Researcher: What is the target?

Modeller: Coenzyme PQQ synthesis protein D from Pelotomaculum, or possibly one domain of it. The site is mostly strands and loops, mixing hydrophobic and charged side chains.

Researcher: The target sequence is MKPDSRYALRAGTRFRHEDFGGIVYQRDADRLHIIRSRLAVRLLTLAGTGTVNEIAAGLAAGSSNEKAVRDRVLEALCRLEELGIIYEIQHLDNAAEGAGMPDLADHRQV
The starting binder, a nanobody, is QVQLQESGGGLVQAGGSLRLSCAASGSTSDIWLMGWYRQAPGKQREFVAISIRTYPYYAGSVKGRFTISRDNAKNTVYLQMNSLEPEDTAVYYCNVETDSGDYWGQGTQVTVSA

Co-folded model of the target and the binder:
Amino acid sequence: MKPDSRYALRAGTRFRHEDFGGIVYQRDADRLHIIRSRLAVRLLTLAGTGTVNEIAAGLAAGSSNEKAVRDRVLEALCRLEELGIIYEIQHLDNAAEGAGMPDLADHRQV
Amino acid sequence: QVQLQESGGGLVQAGGSLRLSCAASGSTSDIWLMGWYRQAPGKQREFVAISIRTYPYYAGSVKGRFTISRDNAKNTVYLQMNSLEPEDTAVYYCNVETDSGDYWGQGTQVTVSA
């Protein structure tokens, strides 16, 4: 996922925060994900609030190791995209909404 | 809007069983999660069990002892609690999540005596 890109949840995706991380349910695929990363679930809340780089910078601000935080954010976004929970929107062409969404998610942890 | 009515709590001896019920009414068509949480005195509310369509998911501390089930025709979720222990003593809350927000029941007390 490119740093200047935005990302969105696939249509019909629902999630909630839990103490252990969170729960993601994709209604159209009838697929449940148990996410054991609070960061990953927080990134779902932040979808559409900025570019990947802006979100990573905001989360890294004030930490003792900003690069490590940015790397964890990028890794988590990569995992969420691999699971089919989020998709990338190109930053220059326009915000692409839910287009071409496949129902290929499975039960995996992030 | 969703209204929740919980029932089935009470006092039981260790090793006993209880069955909790939670009936949802109102605007129920966009409910995607029904579940149970509990709060013991002086502790934070903790996850117990959820039902998402056909998927049950349990906290490790209750897995194998508690069973969540759902009657979609009645918009009702059940929690069968077997092999109860004093550590299970808490107020049990029904929770539903909808596309527009979440709703909580009033809570029902479960007390497990030694």
Numbering is sequential along each chain, not by an antibody scheme.

Modeller: All structures and binding changes here come from computer prediction, not laboratory measurement. Each step is compared with the parent sequence, the best design so far.

Researcher: Binder Ile50, in CDR2, rests against the target's Ile23. How does predicted affinity change with Ile50 to Val?

Modeller: Predicted affinity rises, and Val50 joins the parent sequence. Valine only grazes Ile23, but binder Ile52 now reaches it. Trimming one carbon may let these hydrophobic surfaces settle together.

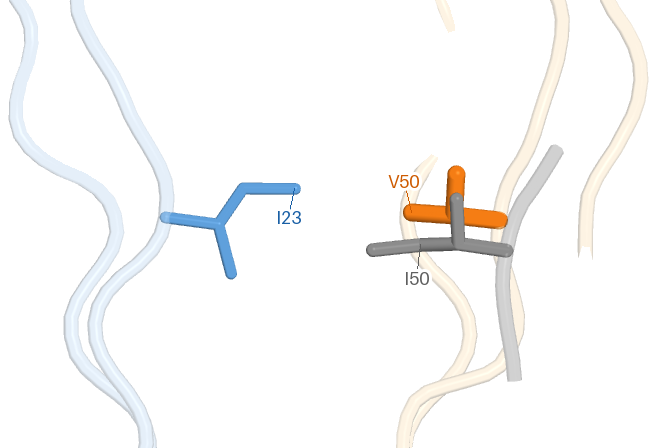
Ile50 to Val beside target Ile23, with the old side chain gray, the new one orange and the target's residues blue. Only one of the repeated predictions is pictured each time, with dashes for its possible hydrogen bonds; a bond that most other predictions lack is treated as absent in the text.

Researcher: Val50 has just that light contact with target Ile23. Does Val50 to Trp give a stronger binder or a weaker one?

Modeller: A much weaker one is predicted, so valine stays. No reliable complex emerges. The large indole ring probably cannot fit where even isoleucine seems bulky.

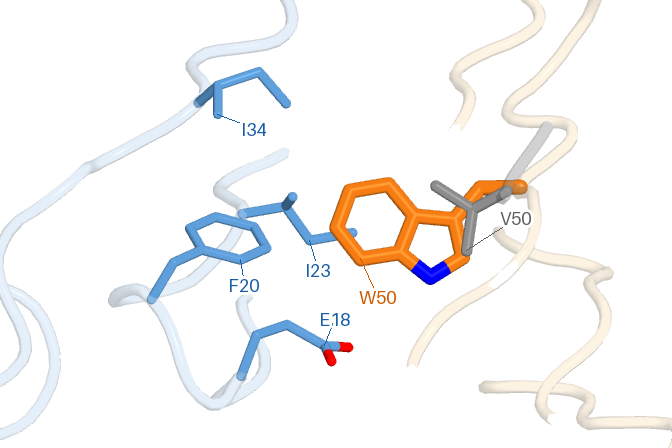
Val50 to Trp, with target Glu18, Phe20, Ile23 and Ile34.

Researcher: Ile52, also in CDR2, lies against the target's Ile23, Tyr25 and Leu32. Is Ile52 to Tyr a gain, a loss or neutral?

Modeller: A large predicted loss, and it is dropped. Again the binder finds no convincing placement. A long, rigid ring is probably too much for the space among those three side chains.

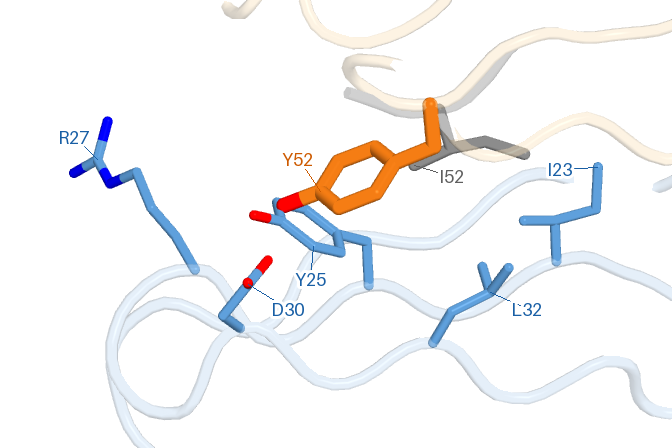
Ile52 to Tyr, with target Ile23, Tyr25 and Leu32.

Researcher: In CDR2, Tyr55 hydrogen-bonds to the backbone of target Asp30 and touches Leu32. Tyr57 contacts target Phe20 and Ile34 and hydrogen-bonds to Arg36. In your view, is Tyr55 to Gly with Tyr57 to Phe a gain or a loss?

Modeller: Seemingly a heavy loss in predicted binding, and neither is kept. The model cannot place this variant with confidence. Glycine removes a whole ring and loosens the backbone, while phenylalanine removes a hydroxyl, but this step cannot separate their effects.

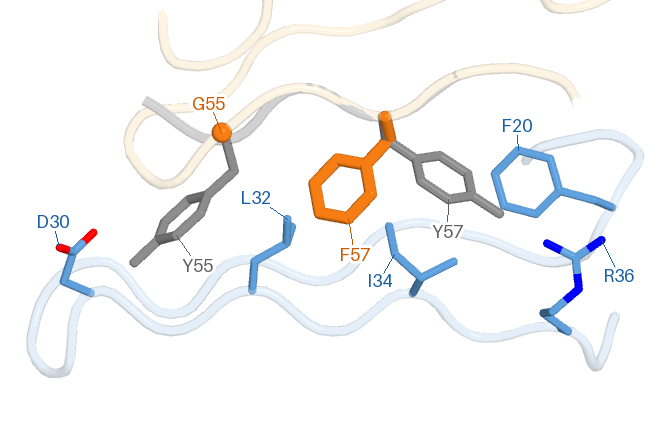
Tyr55 to Gly and Tyr57 to Phe, with target Phe20, Asp30, Leu32, Ile34 and Arg36.

Researcher: Thr54, in CDR2, has no consistent contact with the target. Which way does Thr54 to Arg move binding?

Modeller: Upward: predicted binding improves, and Arg54 is carried forward. It forms a salt bridge with target Asp30, while binder Arg53 gives up its own. Position 54 may offer a better angle on that carboxylate.

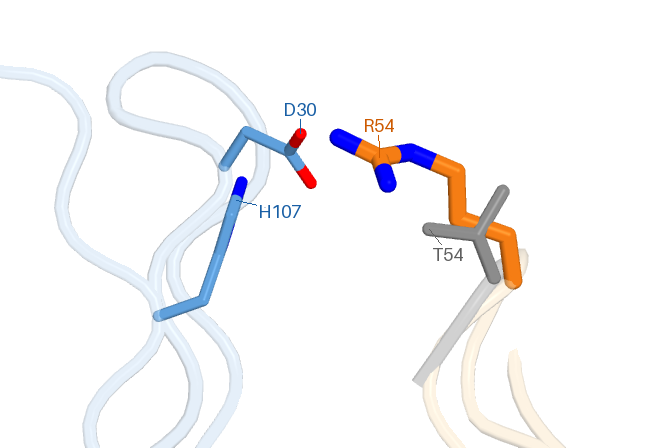
Thr54 to Arg, with target Asp30 and His107.

Researcher: Tyr57 still meets the target's Phe20, Ile34 and Arg36. Is Tyr57 to His an improvement over the parent sequence?

Modeller: No, it is a predicted setback, so tyrosine stays. Histidine retains only the Ile34 contact. Its smaller, more polar ring seems unable to cover Phe20 as well.

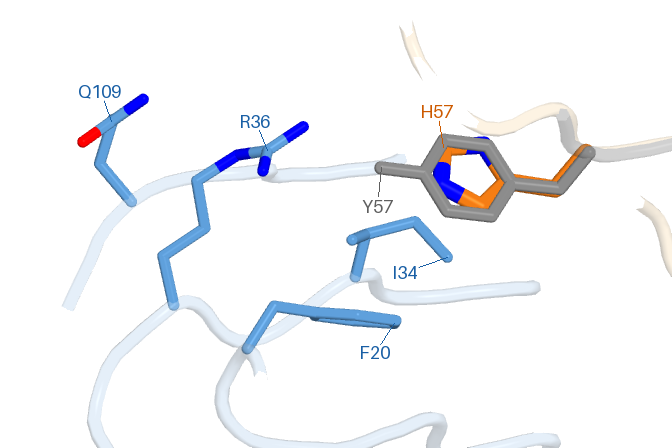
Tyr57 to His, with target Phe20, Ile34 and Arg36.

Researcher: Starting from those same tyrosine contacts, what does Tyr57 to Asn do to predicted affinity?

Modeller: Predicted affinity falls, and the parent sequence stands. The binder docks differently, with Asn57 hydrogen-bonded to the backbone of target Thr49. Losing the ring may remove an anchor for the original orientation.

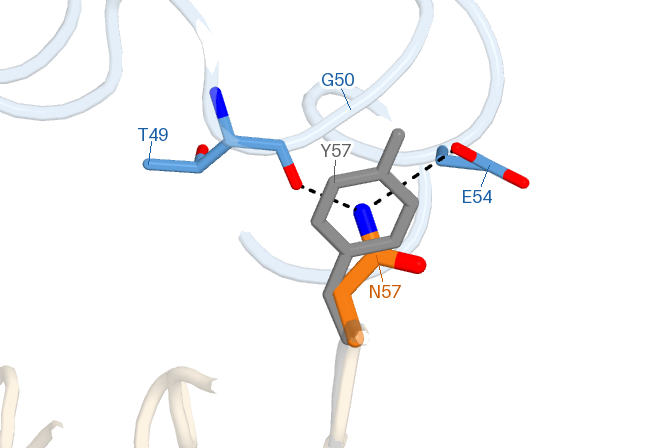
Tyr57 to Asn, with target Thr49, Gly50 and Glu54.

Researcher: In CDR2, Arg53 leans on and hydrogen-bonds to target Tyr25, while Tyr55 lies against target Asp30 and Leu32. With Arg53 to Gly and Tyr55 to His, is the binder stronger or weaker?

Modeller: Stronger, by prediction, and both enter the parent sequence. Gly53 only brushes Tyr25 and Asp30. His55 keeps both of tyrosine's contacts and hydrogen-bonds to the Asp30 backbone. A smaller ring and a more flexible loop may fit more closely, though neither substitution can be credited alone.

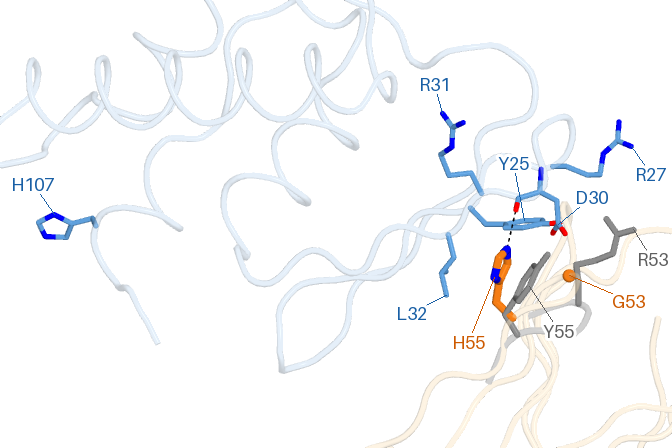
Arg53 to Gly and Tyr55 to His, with target Tyr25, Asp30 and Leu32.

Researcher: Glu97, in CDR3, forms a salt bridge with target Arg16. Would you label Glu97 to Gly a gain, a loss or neutral?

Modeller: Neutral in the prediction, so Glu97 remains. Glycine hardly reaches Arg16. The bridge looks dispensable, perhaps because other binder residues also engage that arginine.

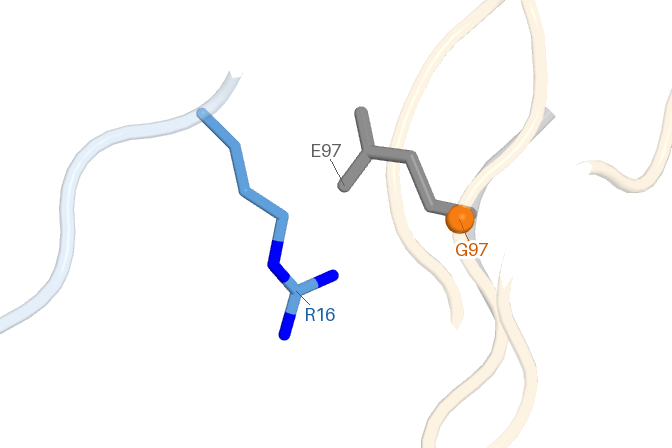
Glu97 to Gly, with target Arg16.

Researcher: Ile52 contacts target Ile23, Tyr25 and Leu32, and Glu97 pairs with target Arg16. Is Ile52 to Leu with Glu97 to Ala a gain or a loss?

Modeller: Seemingly a large loss in modelled binding, and both are discarded. Leu52 touches the same three residues, while Ala97 scarcely meets Arg16. Since glycine is tolerated at 97, leucine's different branching is a suspect, but it is not tested alone, and the contacts do not explain the drop.

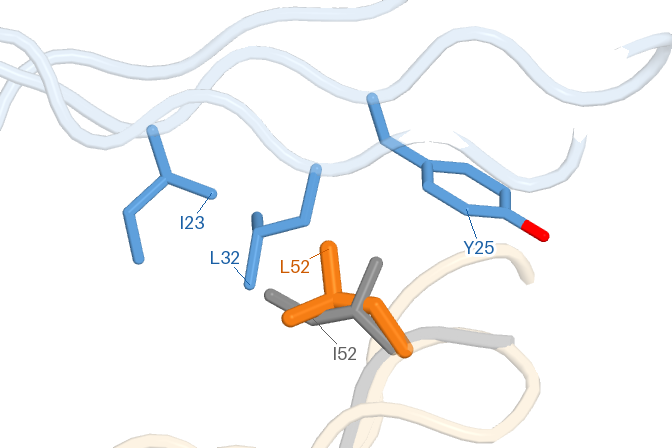
Ile52 to Leu, with target Ile23, Tyr25 and Leu32.

Researcher: Asn95, in CDR3, hydrogen-bonds to target Arg16. In which direction does Asn95 to Asp shift binding?

Modeller: Neither direction, as predicted, so Asn95 stays. Aspartate turns the hydrogen bond into a salt bridge. With acidic partners already around Arg16, another may add little.

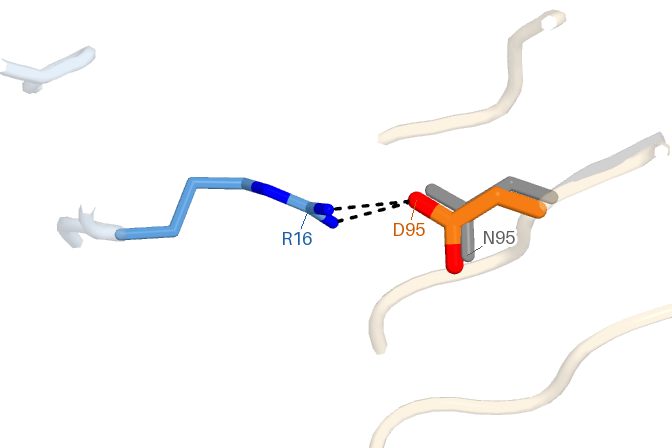
Asn95 to Asp, with target Arg16.

Researcher: Tyr57 lies on target Phe20 and Ile34 and bonds to Arg36. Does Tyr57 to Arg improve on the parent sequence?

Modeller: No, predicted binding is far worse, and it is rejected. Arg57 touches target Leu32 and Ile34 but leaves Phe20, and its positive charge sits near Arg36, which probably repels it. Binder Asp102 also loses a salt bridge with target Arg16.

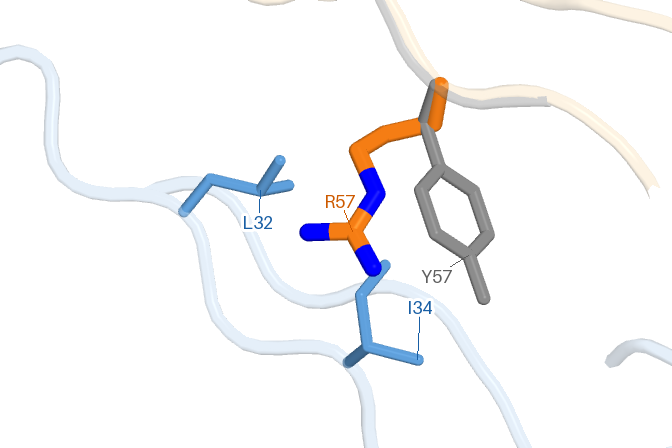
Tyr57 to Arg, with target Leu32 and Ile34.

Researcher: Tyr57 has those same three partners in the current parent sequence. How does predicted affinity respond to Tyr57 to Asn in this background?

Modeller: Predicted affinity falls sharply, so tyrosine is retained. Asn57 touches only target Ile34, and binder Asp102 again loses its bridge. A short polar side chain seems a poor replacement for the ring.

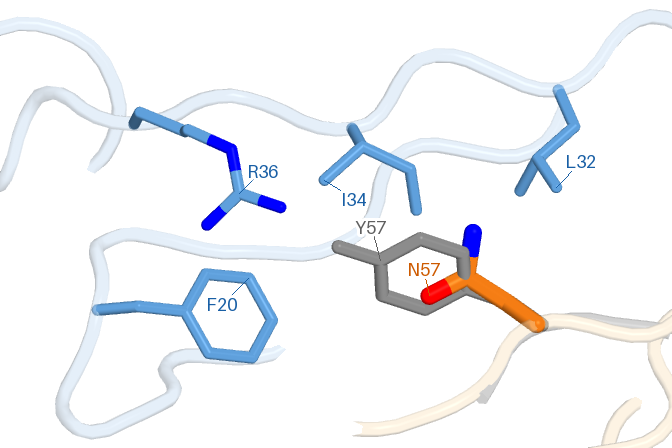
Tyr57 to Asn, with target Phe20, Leu32, Ile34 and Arg36.

Researcher: Val50 grazes target Ile23, and Glu97 bridges to target Arg16. Is the binder stronger or weaker with Val50 to Thr and Glu97 to Tyr?

Modeller: Far weaker in the model, and neither is adopted. Thr50 still just grazes Ile23, and Tyr97 lies against Arg16 with no salt bridge. A hydroxyl in a hydrophobic spot or a bulky ring by Arg16 could each be responsible.

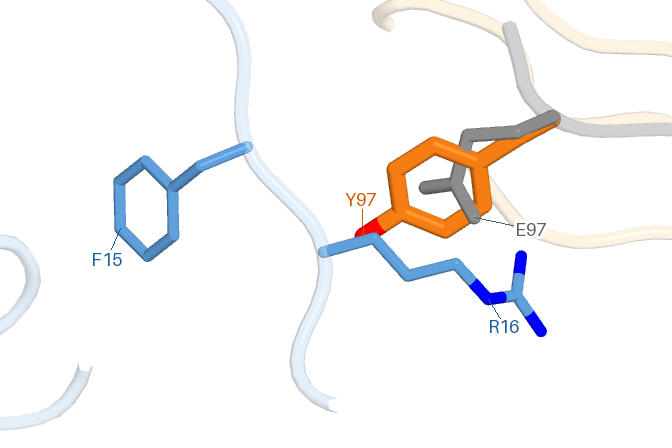
Glu97 to Tyr, with target Phe15 and Arg16.

Researcher: Tyr57 covers target Phe20 and Ile34 and hydrogen-bonds to Arg36. Is Tyr57 to Phe alone a gain, a loss or neutral?

Modeller: Predicted to be neutral, leaving the parent sequence unchanged. Phenylalanine keeps both hydrophobic contacts without the hydrogen bond, so the ring appears to matter more than the hydroxyl. That points to Gly55 in the earlier paired loss, although the background differs.

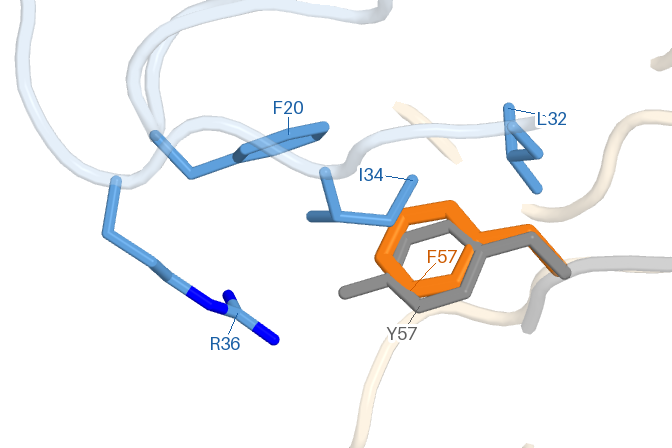
Tyr57 to Phe, with target Phe20, Leu32, Ile34 and Arg36.

Researcher: Tyr57 has those same contacts, and Asn95 bonds to target Arg16. Do you see Tyr57 to Arg with Asn95 to Lys as a gain or a loss?

Modeller: Seemingly a severe loss in predicted binding, and both are set aside. There is no dependable bound arrangement. Arg57 alone is already costly in the predictions. Lysine near Arg16 could add repulsion, but its share is unknown.

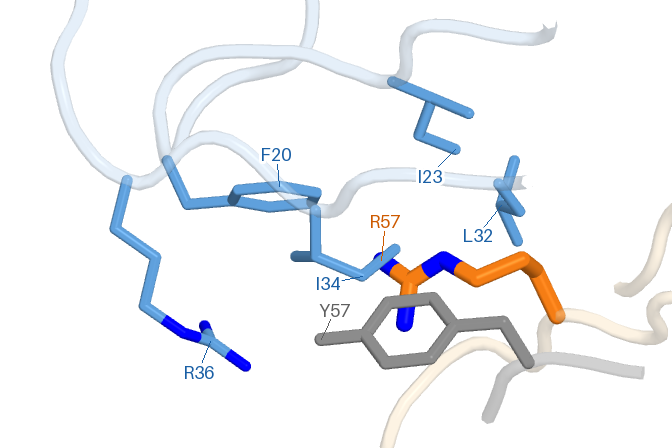
Tyr57 to Arg, with target Phe20, Ile23, Leu32, Ile34 and Arg36.

Researcher: Ile52 rests on target Ile23, Tyr25 and Leu32. Which way does binding go with Ile52 to Val?

Modeller: Upward: predicted binding improves, and Val52 is kept. It holds Tyr25 and Leu32, while binder Val50 now sits against Ile23. Valine keeps isoleucine's branching near the backbone with less bulk, probably allowing a closer fit. Binder Asp102 loses its bridge here too, so that bridge seems inessential.

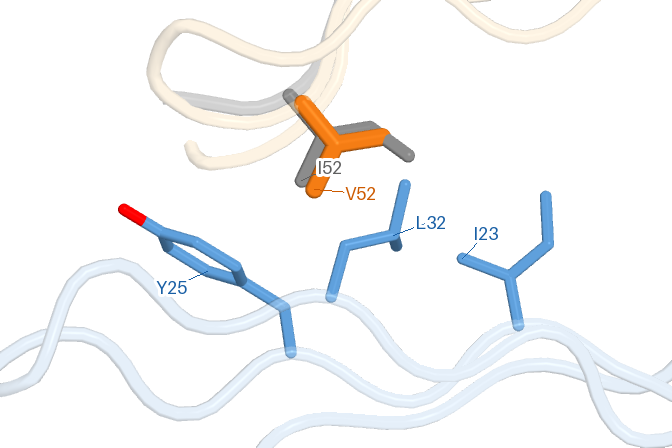
Ile52 to Val, with target Ile23, Tyr25 and Leu32.

Researcher: Which design is best overall?

Modeller: That one, carrying Val50, Val52, Gly53, Arg54 and His55. It is predicted to bind far better than the start, with a confidently modelled interface.
Its sequence is QVQLQESGGGLVQAGGSLRLSCAASGSTSDIWLMGWYRQAPGKQREFVAVSVGRHPYYAGSVKGRFTISRDNAKNTVYLQMNSLEPEDTAVYYCNVETDSGDYWGQGTQVTVSA

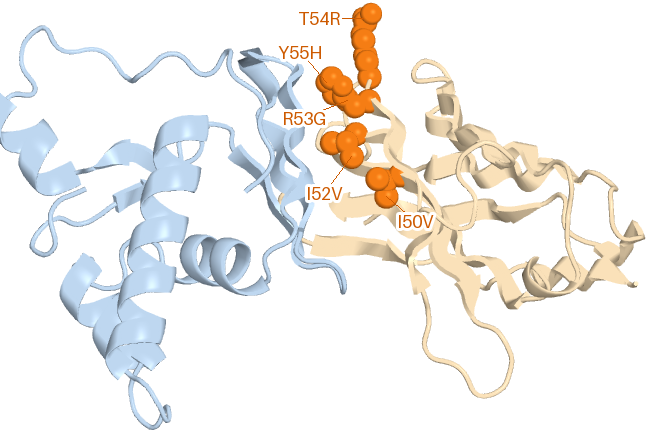
The final complex, with the target pale blue, the binder pale orange and side chains that differ from the start as orange spheres.

Researcher: What does this target want from a binder?

Modeller: The predictions favor compact hydrophobic side chains at binder positions 50 and 52, facing target Ile23, Tyr25 and Leu32, with valine the best tried at both. Position 57 suits tyrosine or phenylalanine, covering target Phe20 and Ile34. Near target Asp30, they favor His55 together with Gly53. Arg54 brings a predicted gain when introduced, though it has no steady contact in the final complex.

In CDR3, Asn95 and Glu97 engage target Arg16, with some freedom at each, and Asp99 pairs with target Arg14. Binder Trp32, Leu33, Tyr37 and Phe47 complete the interface around target Arg14, Arg16, Glu18 and Phe20, but are never varied.

The predictions argue against large rings at 50 and 52, smaller polar residues at 57, and positive charge there beside target Arg36. Less certainly, they also discourage glycine at 55 and leucine at 52.